Target sequence, a bacterial DUF1905 domain-containing protein: MNFLQIVVRGKVWRYPGKGGWFFVSLSETDSRALKDERRIDRTGYGYVPVTASLGSTVWSTTLFPSKDGPYLLAIKADVRTKERVSIGEEVIVECRVALSKREQDIP

Starting sequence, an 83-residue minibinder: DDYDLLDDLGKAVAKDLLKLLKDIEENAKNEKYVRYYFKKAITLARFMRDGMSDDEKKQKKVLDNLMKRLKKKFDRVMKKLHQ

The site combines an aromatic patch (target Y15, W21, F23, F64), a glycine-rich loop (target G17 to G20), a loop bearing target Y45 and Y47, a strand (target S60 to T62) and the tail at target P107. The binder meets it mainly through its first two helices and neighboring loops.

Every structure and outcome here is a computed prediction, not a laboratory measurement. Each candidate is built on the best design so far, called the reference. Substitutions are always in the binder, and target residues are marked as such.

## Candidate 1

Problem: Is predicted binding better after D23N, or not?

Solution: It is not; it is worse. Both the old and new side chains, on helix 1, hydrogen bond to target Y45. A charged carboxylate may accept that bond more strongly than an amide, though the contacts themselves show no difference.

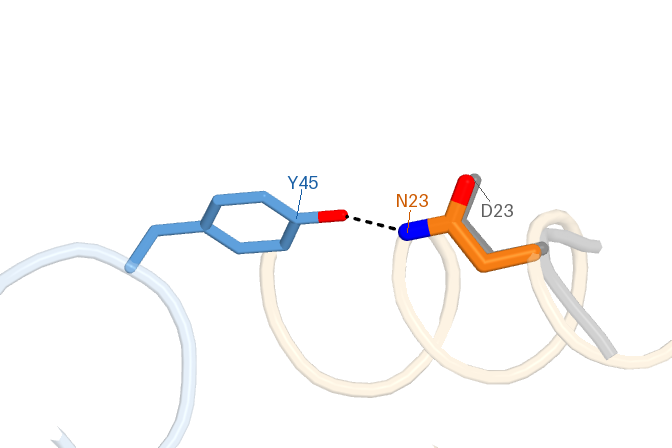
D23N beside target Y45, with the old side chain gray, the new one orange and the target blue. Each close-up shows one of several predicted models, with close polar atoms joined by dashes; the description keeps to bonds found in a majority of the models.

## Candidate 2

Problem: How does Y33D compare with the reference in predicted affinity?

Solution: It falls short. Y33, on helix 2, rests against target P107 and hydrogen bonds to its backbone, whereas D33 makes no lasting contact. Aspartate probably lacks the reach and flat surface to cover a proline.

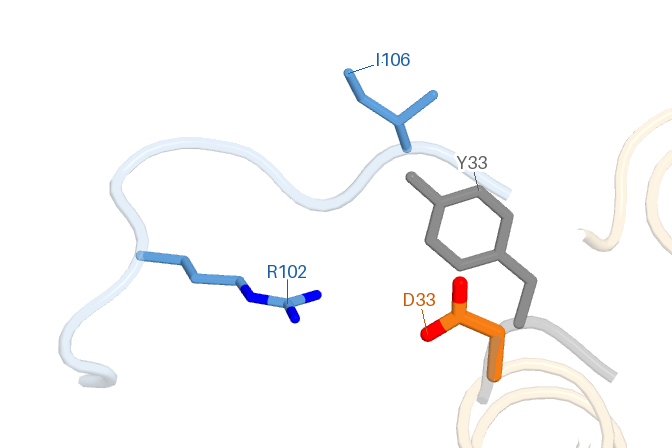
Y33D near target R102 and I106, with the old binder overlaid on the new pose.

## Candidate 3

Problem: Should L5V/L9A/D16G/Y33F be considered a predicted downgrade?

Solution: Yes, a large one. The binder can no longer be placed reliably. In the reference, L9 fills the aromatic patch, while L5, D16 and Y33 hydrogen bond to target K18, Y47 and P107, respectively. Trimming them all may remove too much support, but no single substitution can be blamed.

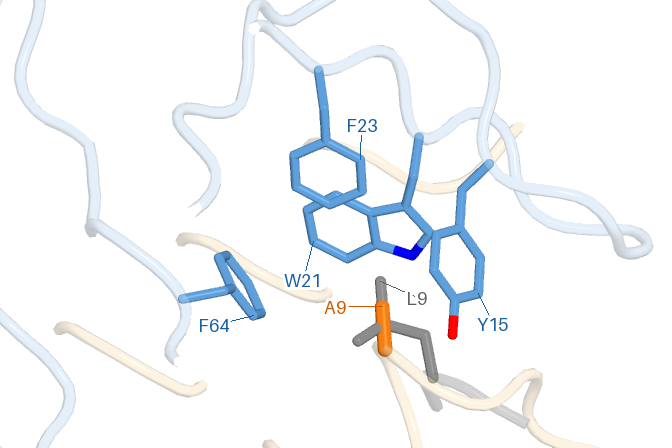
L9A with target Y15, W21, F23 and F64.

## Candidate 4

Problem: Does Y36W improve modelled binding, or not?

Solution: No, it worsens it. Y36, on helix 2, only grazes target D41 and I106. Tryptophan lies against both and target T43, and hydrogen bonds to target D41. However, the binder shifts and its F47 leaves target S60 and T61, so accommodating the larger ring may cost more than it gains.

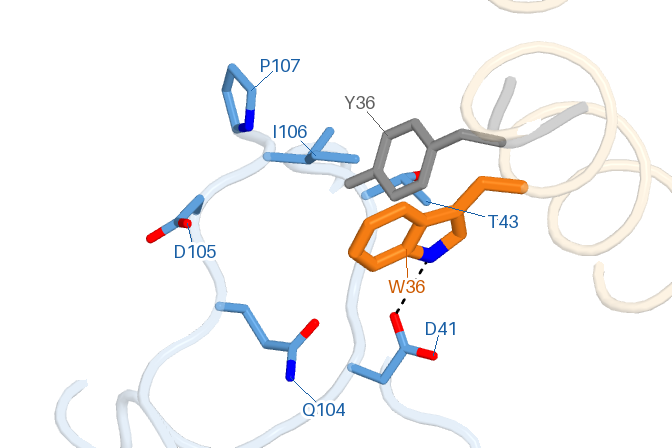
Y36W among target D41, T43, I106 and P107.

## Candidate 5

Problem: Where does K40W stand against the reference in expected affinity?

Solution: It matches it closely and is not kept. On helix 2, K40 hydrogen bonds to the backbone of target R42 and touches target T43. W40 instead spreads across target D41, T43, Y47 and P49, while binder F47 loses part of its hold on the strand. Gains and losses appear to cancel.

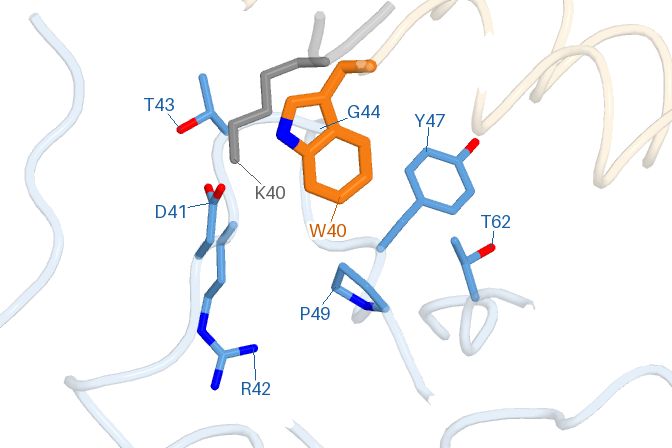
K40W with target D41, R42, T43, Y47 and P49.

## Candidate 6

Problem: Is D2N/D16I/F47K a step down in computed binding?

Solution: Yes, a steep one, with no trustworthy pose. In the reference, loop residue D2 has no stable partner, D16 meets target Y45 and Y47, and F47 of helix 2 covers the strand. Putting a charge there may be costly, but the effects cannot be separated.

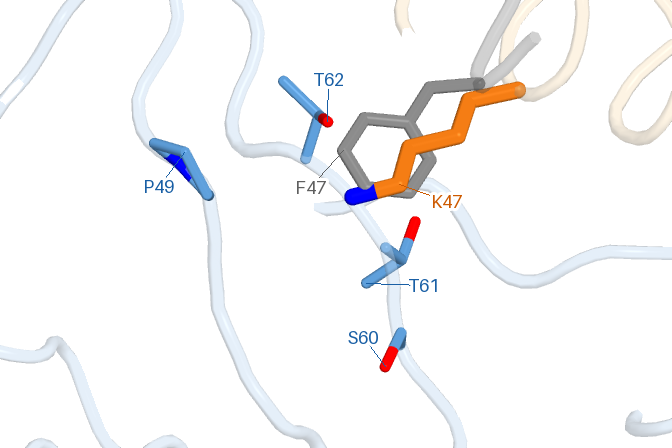
F47K facing target P49, S60, T61 and T62.

## Candidate 7

Problem: Is binding predicted to be better after L9I/D16I/G51A/S53D?

Solution: Better, yes, and this becomes the reference. I9 keeps the aromatic patch, and I16 trades a hydrogen bond for nonpolar packing against target Y45 and Y47. A51, on helix 2, settles onto target W21, which glycine only brushed. In the following loop, D53 retains serine's contact with target G20, adds a backbone hydrogen bond there, touches target F22 and forms a salt bridge with target R80. Any of these could contribute.

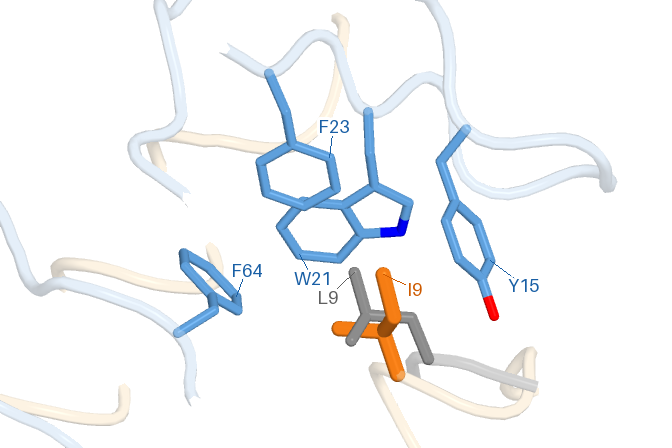
L9I among target Y15, W21, F23 and F64.

## Candidate 8

Problem: How does the modelled affinity of E56A compare with that of the reference?

Solution: It outperforms the reference and replaces it. This loop position touches target G19 before and after, but binder D7 and D53 gain hydrogen bonds to the backbone of target K18 and G19, respectively. Removing a long, charged side chain plausibly lets the loops fit more closely.

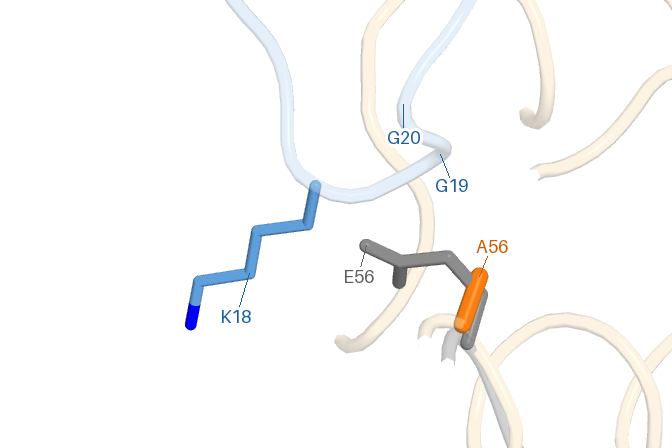
E56A beside target K18, G19 and G20.

## Candidate 9

Problem: Does D53L count as a downgrade in predicted binding?

Solution: Yes, a severe one. Leucine preserves the backbone hydrogen bond to target G19 and touches target G20 and F22, but cannot form the salt bridge with target R80. Helix 1 also loses contacts with target Y45 and Y47. The charge pair seems to help position the whole binder.

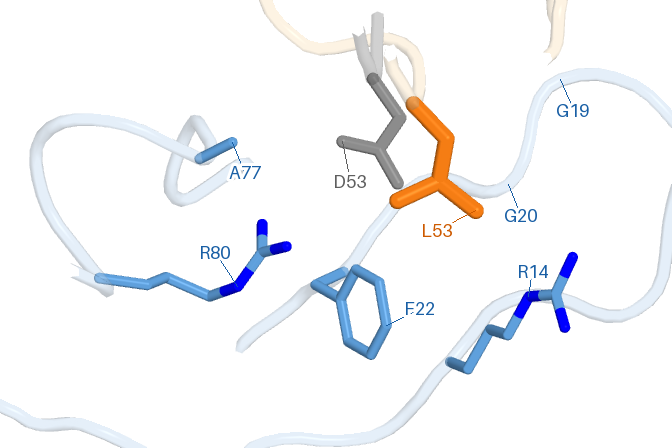
D53L with target G19, G20, F22 and R80.

## Candidate 10

Problem: Is computed binding better after I9L, or not?

Solution: No, it is worse. Leucine touches the same aromatic patch, yet binder V13, I16 and M48 all lose target Y47. This reversal isolates one part of candidate 7, and suggests that isoleucine, branched nearer the backbone, seats helix 1 better.

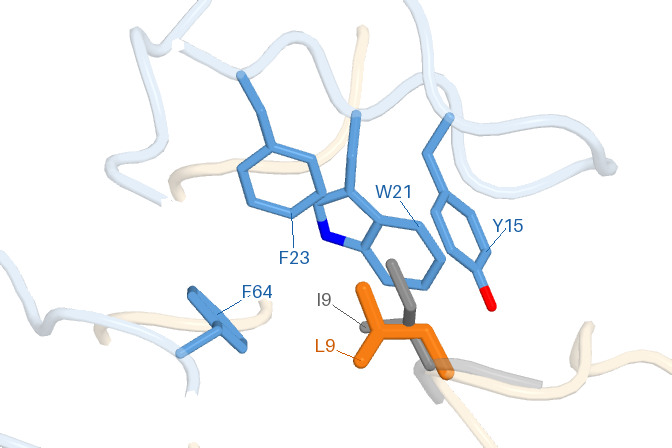
I9L against target Y15, W21, F23 and F64.

## Candidate 11

Problem: How does D8V/I16E/Y36F/M48F measure up in expected affinity?

Solution: It falls far short of the reference. Position 8, on helix 1, still only skims target Y15. E16 gains a backbone partner in target Y45 but brings charge to an aromatic surface. F36 lacks the hydroxyl that bonded to target D41 and T43, and F48, on helix 2, keeps target W21 and F64 while losing target Y47 and T62. The penalty may be shared.

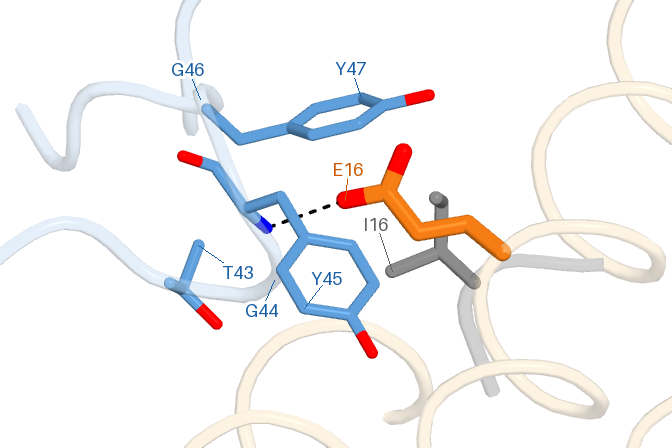
I16E beside target G44, Y45 and Y47.

## Candidate 12

Problem: Should L20G/Y36I/M48L be read as a modelled downgrade?

Solution: Yes. G20 gives up leucine's contact with target Y45, I36 loses all of tyrosine's steady contacts, and L48 no longer reaches target W21. Glycine may also loosen helix 1, where D23 loses its hydrogen bond. Which loss matters most is unresolved.

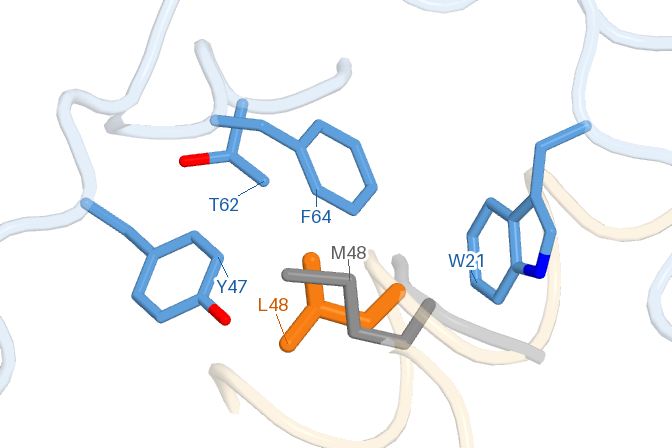
M48L with target W21, Y47, T62 and F64.

## Candidate 13

Problem: Does predicted binding improve with I16V, or not?

Solution: It does, and V16 is carried forward. Both side chains lie against target Y45 and Y47, so the contacts do not explain the gain. Valine, one carbon smaller, may simply fit between the helix and the rings more easily.

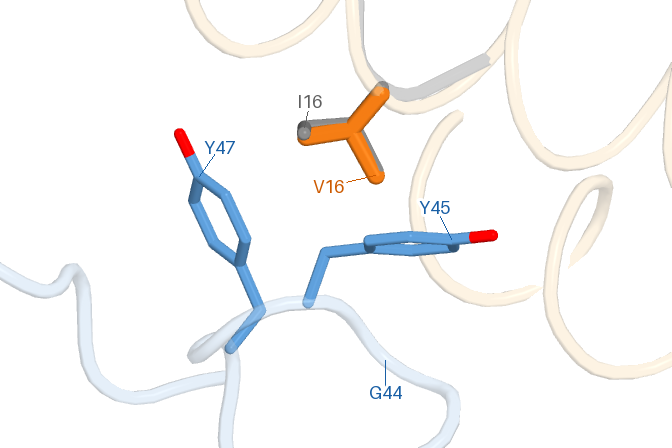
I16V next to target G44, Y45 and Y47.

## Candidate 14

Problem: How does D8E/I9L/Y33K/F47Q compare with the reference in computed affinity?

Solution: It falls short. E8 remains at the fringe of target Y15, and L9 keeps the aromatic contacts but repeats a substitution already unfavorable alone. K33 loses target P107, while Q47 retains only target T61 on the strand. Removing both rings may add to the cost.

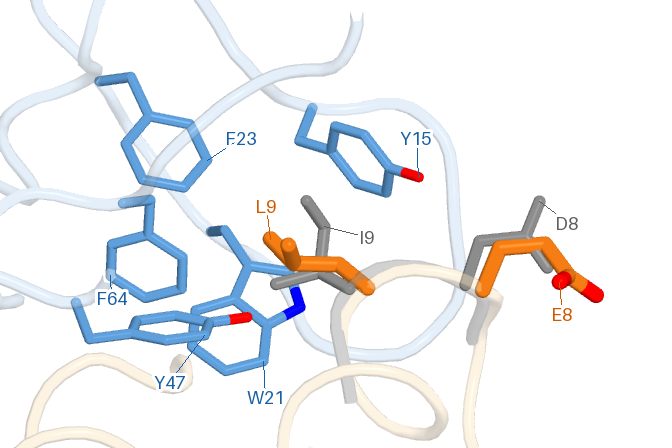
I9L and D8E with target Y15, W21, F23 and F64.

## Candidate 15

Problem: Is D7F/L20T/M48I/A56Q expected to be a downgrade?

Solution: Yes, by a wide margin. Loop residue D7 hydrogen bonds to target W21 and the backbone of target K18 and G19; F7 cannot, and meets target Y15 instead. T20 scarcely reaches target Y45, I48 exchanges target W21 for target Y47 and F64, and Q56 bonds to the backbone of target G19. The binder shifts, perhaps because its polar anchor is gone, though D7F is not tested alone.

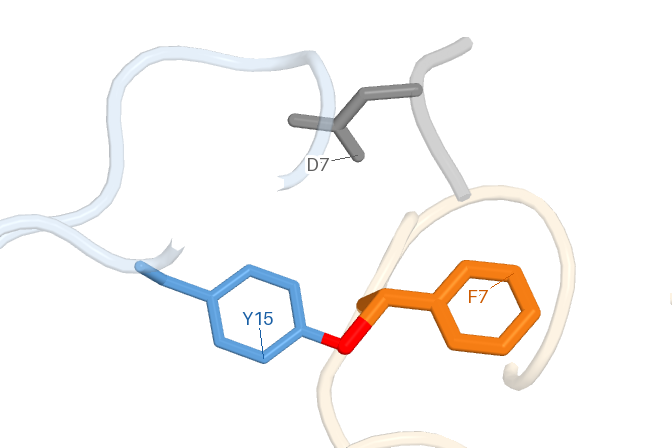
D7F beside target Y15, with the old binder overlaid on the new pose.

## Candidate 16

Problem: Is modelled binding better after F47N/Q59L/V77A?

Solution: No, it is worse. N47 replaces much of phenylalanine's packing with hydrogen bonds to target S60, T61 and T62. On helix 3, position 59 still touches target K18, and position 77 has no steady target contact either way. Binder D7 loses a hydrogen bond to target K18, and A77 might weaken the binder's own packing, but the cause is unclear.

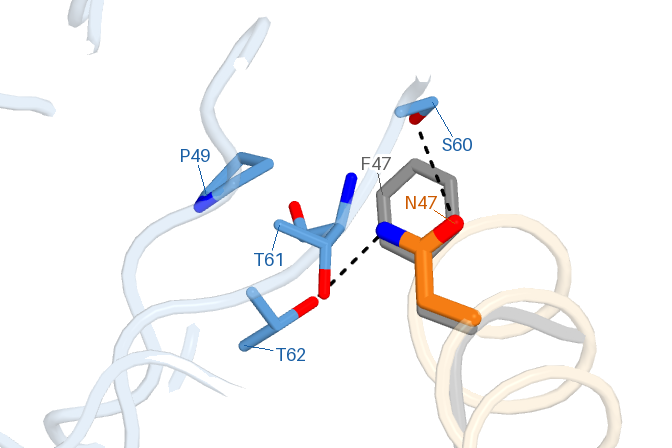
F47N facing target P49, S60, T61 and T62.

## Candidate 17

Problem: Where does F47N/M48T/Q59L stand in predicted affinity?

Solution: It outperforms the reference and takes its place. N47 hydrogen bonds to target T62 and the backbone of target T61, and L59 stays against target K18. T48 touches target W21 and F64, where M48 in the reference reaches only the former, although binder Y36 loses its hydrogen bonds. Relative to candidate 16, this both adds M48T and keeps V77, so either could explain the difference.

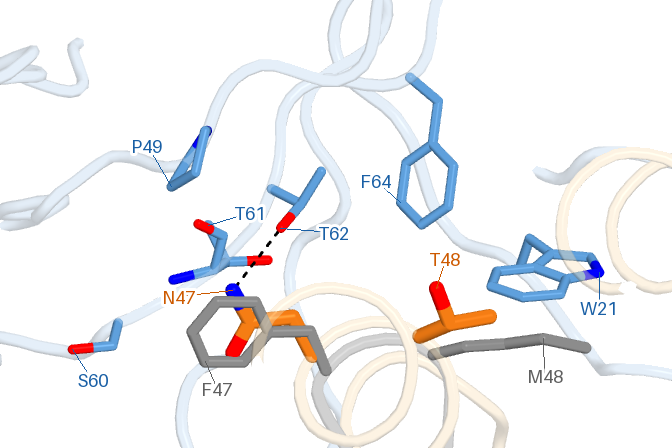
F47N and M48T with target W21, T61, T62 and F64.

## Candidate 18

Problem: Should A51S be considered a downgrade in computed binding?

Solution: No, it is essentially a lateral move, and A51 stays. Both side chains rest on target W21 and F64. The added hydroxyl finds no hydrogen bond partner on the target and appears merely to be tolerated.

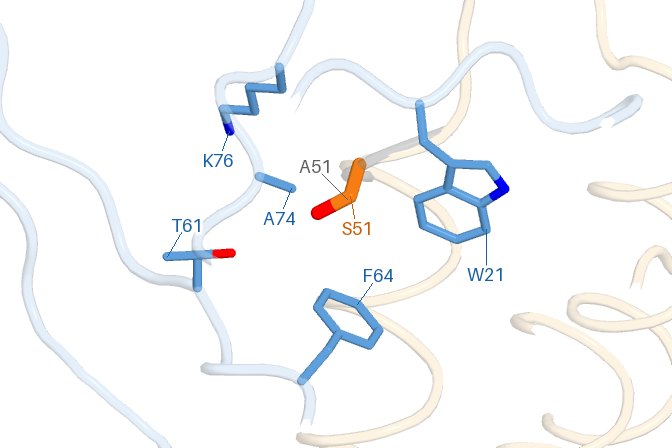
A51S near target W21, F64, A74 and K76.

## What the target favors

The best design is candidate 17, predicted to bind far better than the start. It carries L9I/D16V/F47N/M48T/G51A/S53D/E56A/Q59L.

Final sequence: DDYDLLDDIGKAVAKVLLKLLKDIEENAKNEKYVRYYFKKAITLARNTRDAMDDDAKKLKKVLDNLMKRLKKKFDRVMKKLHQ

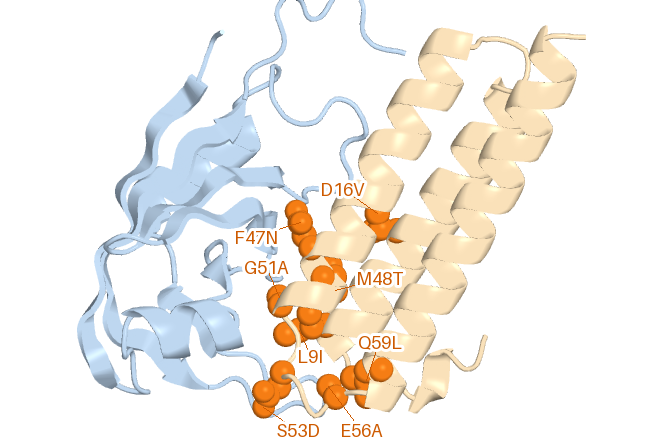
The final complex, with the target pale blue, the binder pale orange and side chains that differ from the start as orange spheres.

The predictions favor compact side chains against the target's aromatic rings. The clearest cases are isoleucine at binder position 9, in the aromatic patch, and valine at 16, against target Y45 and Y47. Alanine or serine suits position 51. T48 and the strand-bonding N47 are supported only in combination, together with L59.

Around this core, they favor aspartate at 53 near target R80, aspartate at 23 by target Y45, and a small alanine at 56 beside the glycine-rich loop. Aspartate at 7 probably helps hold that loop, while tyrosines at 33 and 36 cover the target's tail.

They argue against leucine at 9 or 53, asparagine at 23, aspartate at 33 and tryptophan at 36. Extra bulk or extra contacts alone are no guide: a substitution should fit its own spot while leaving the rest of the interface seated.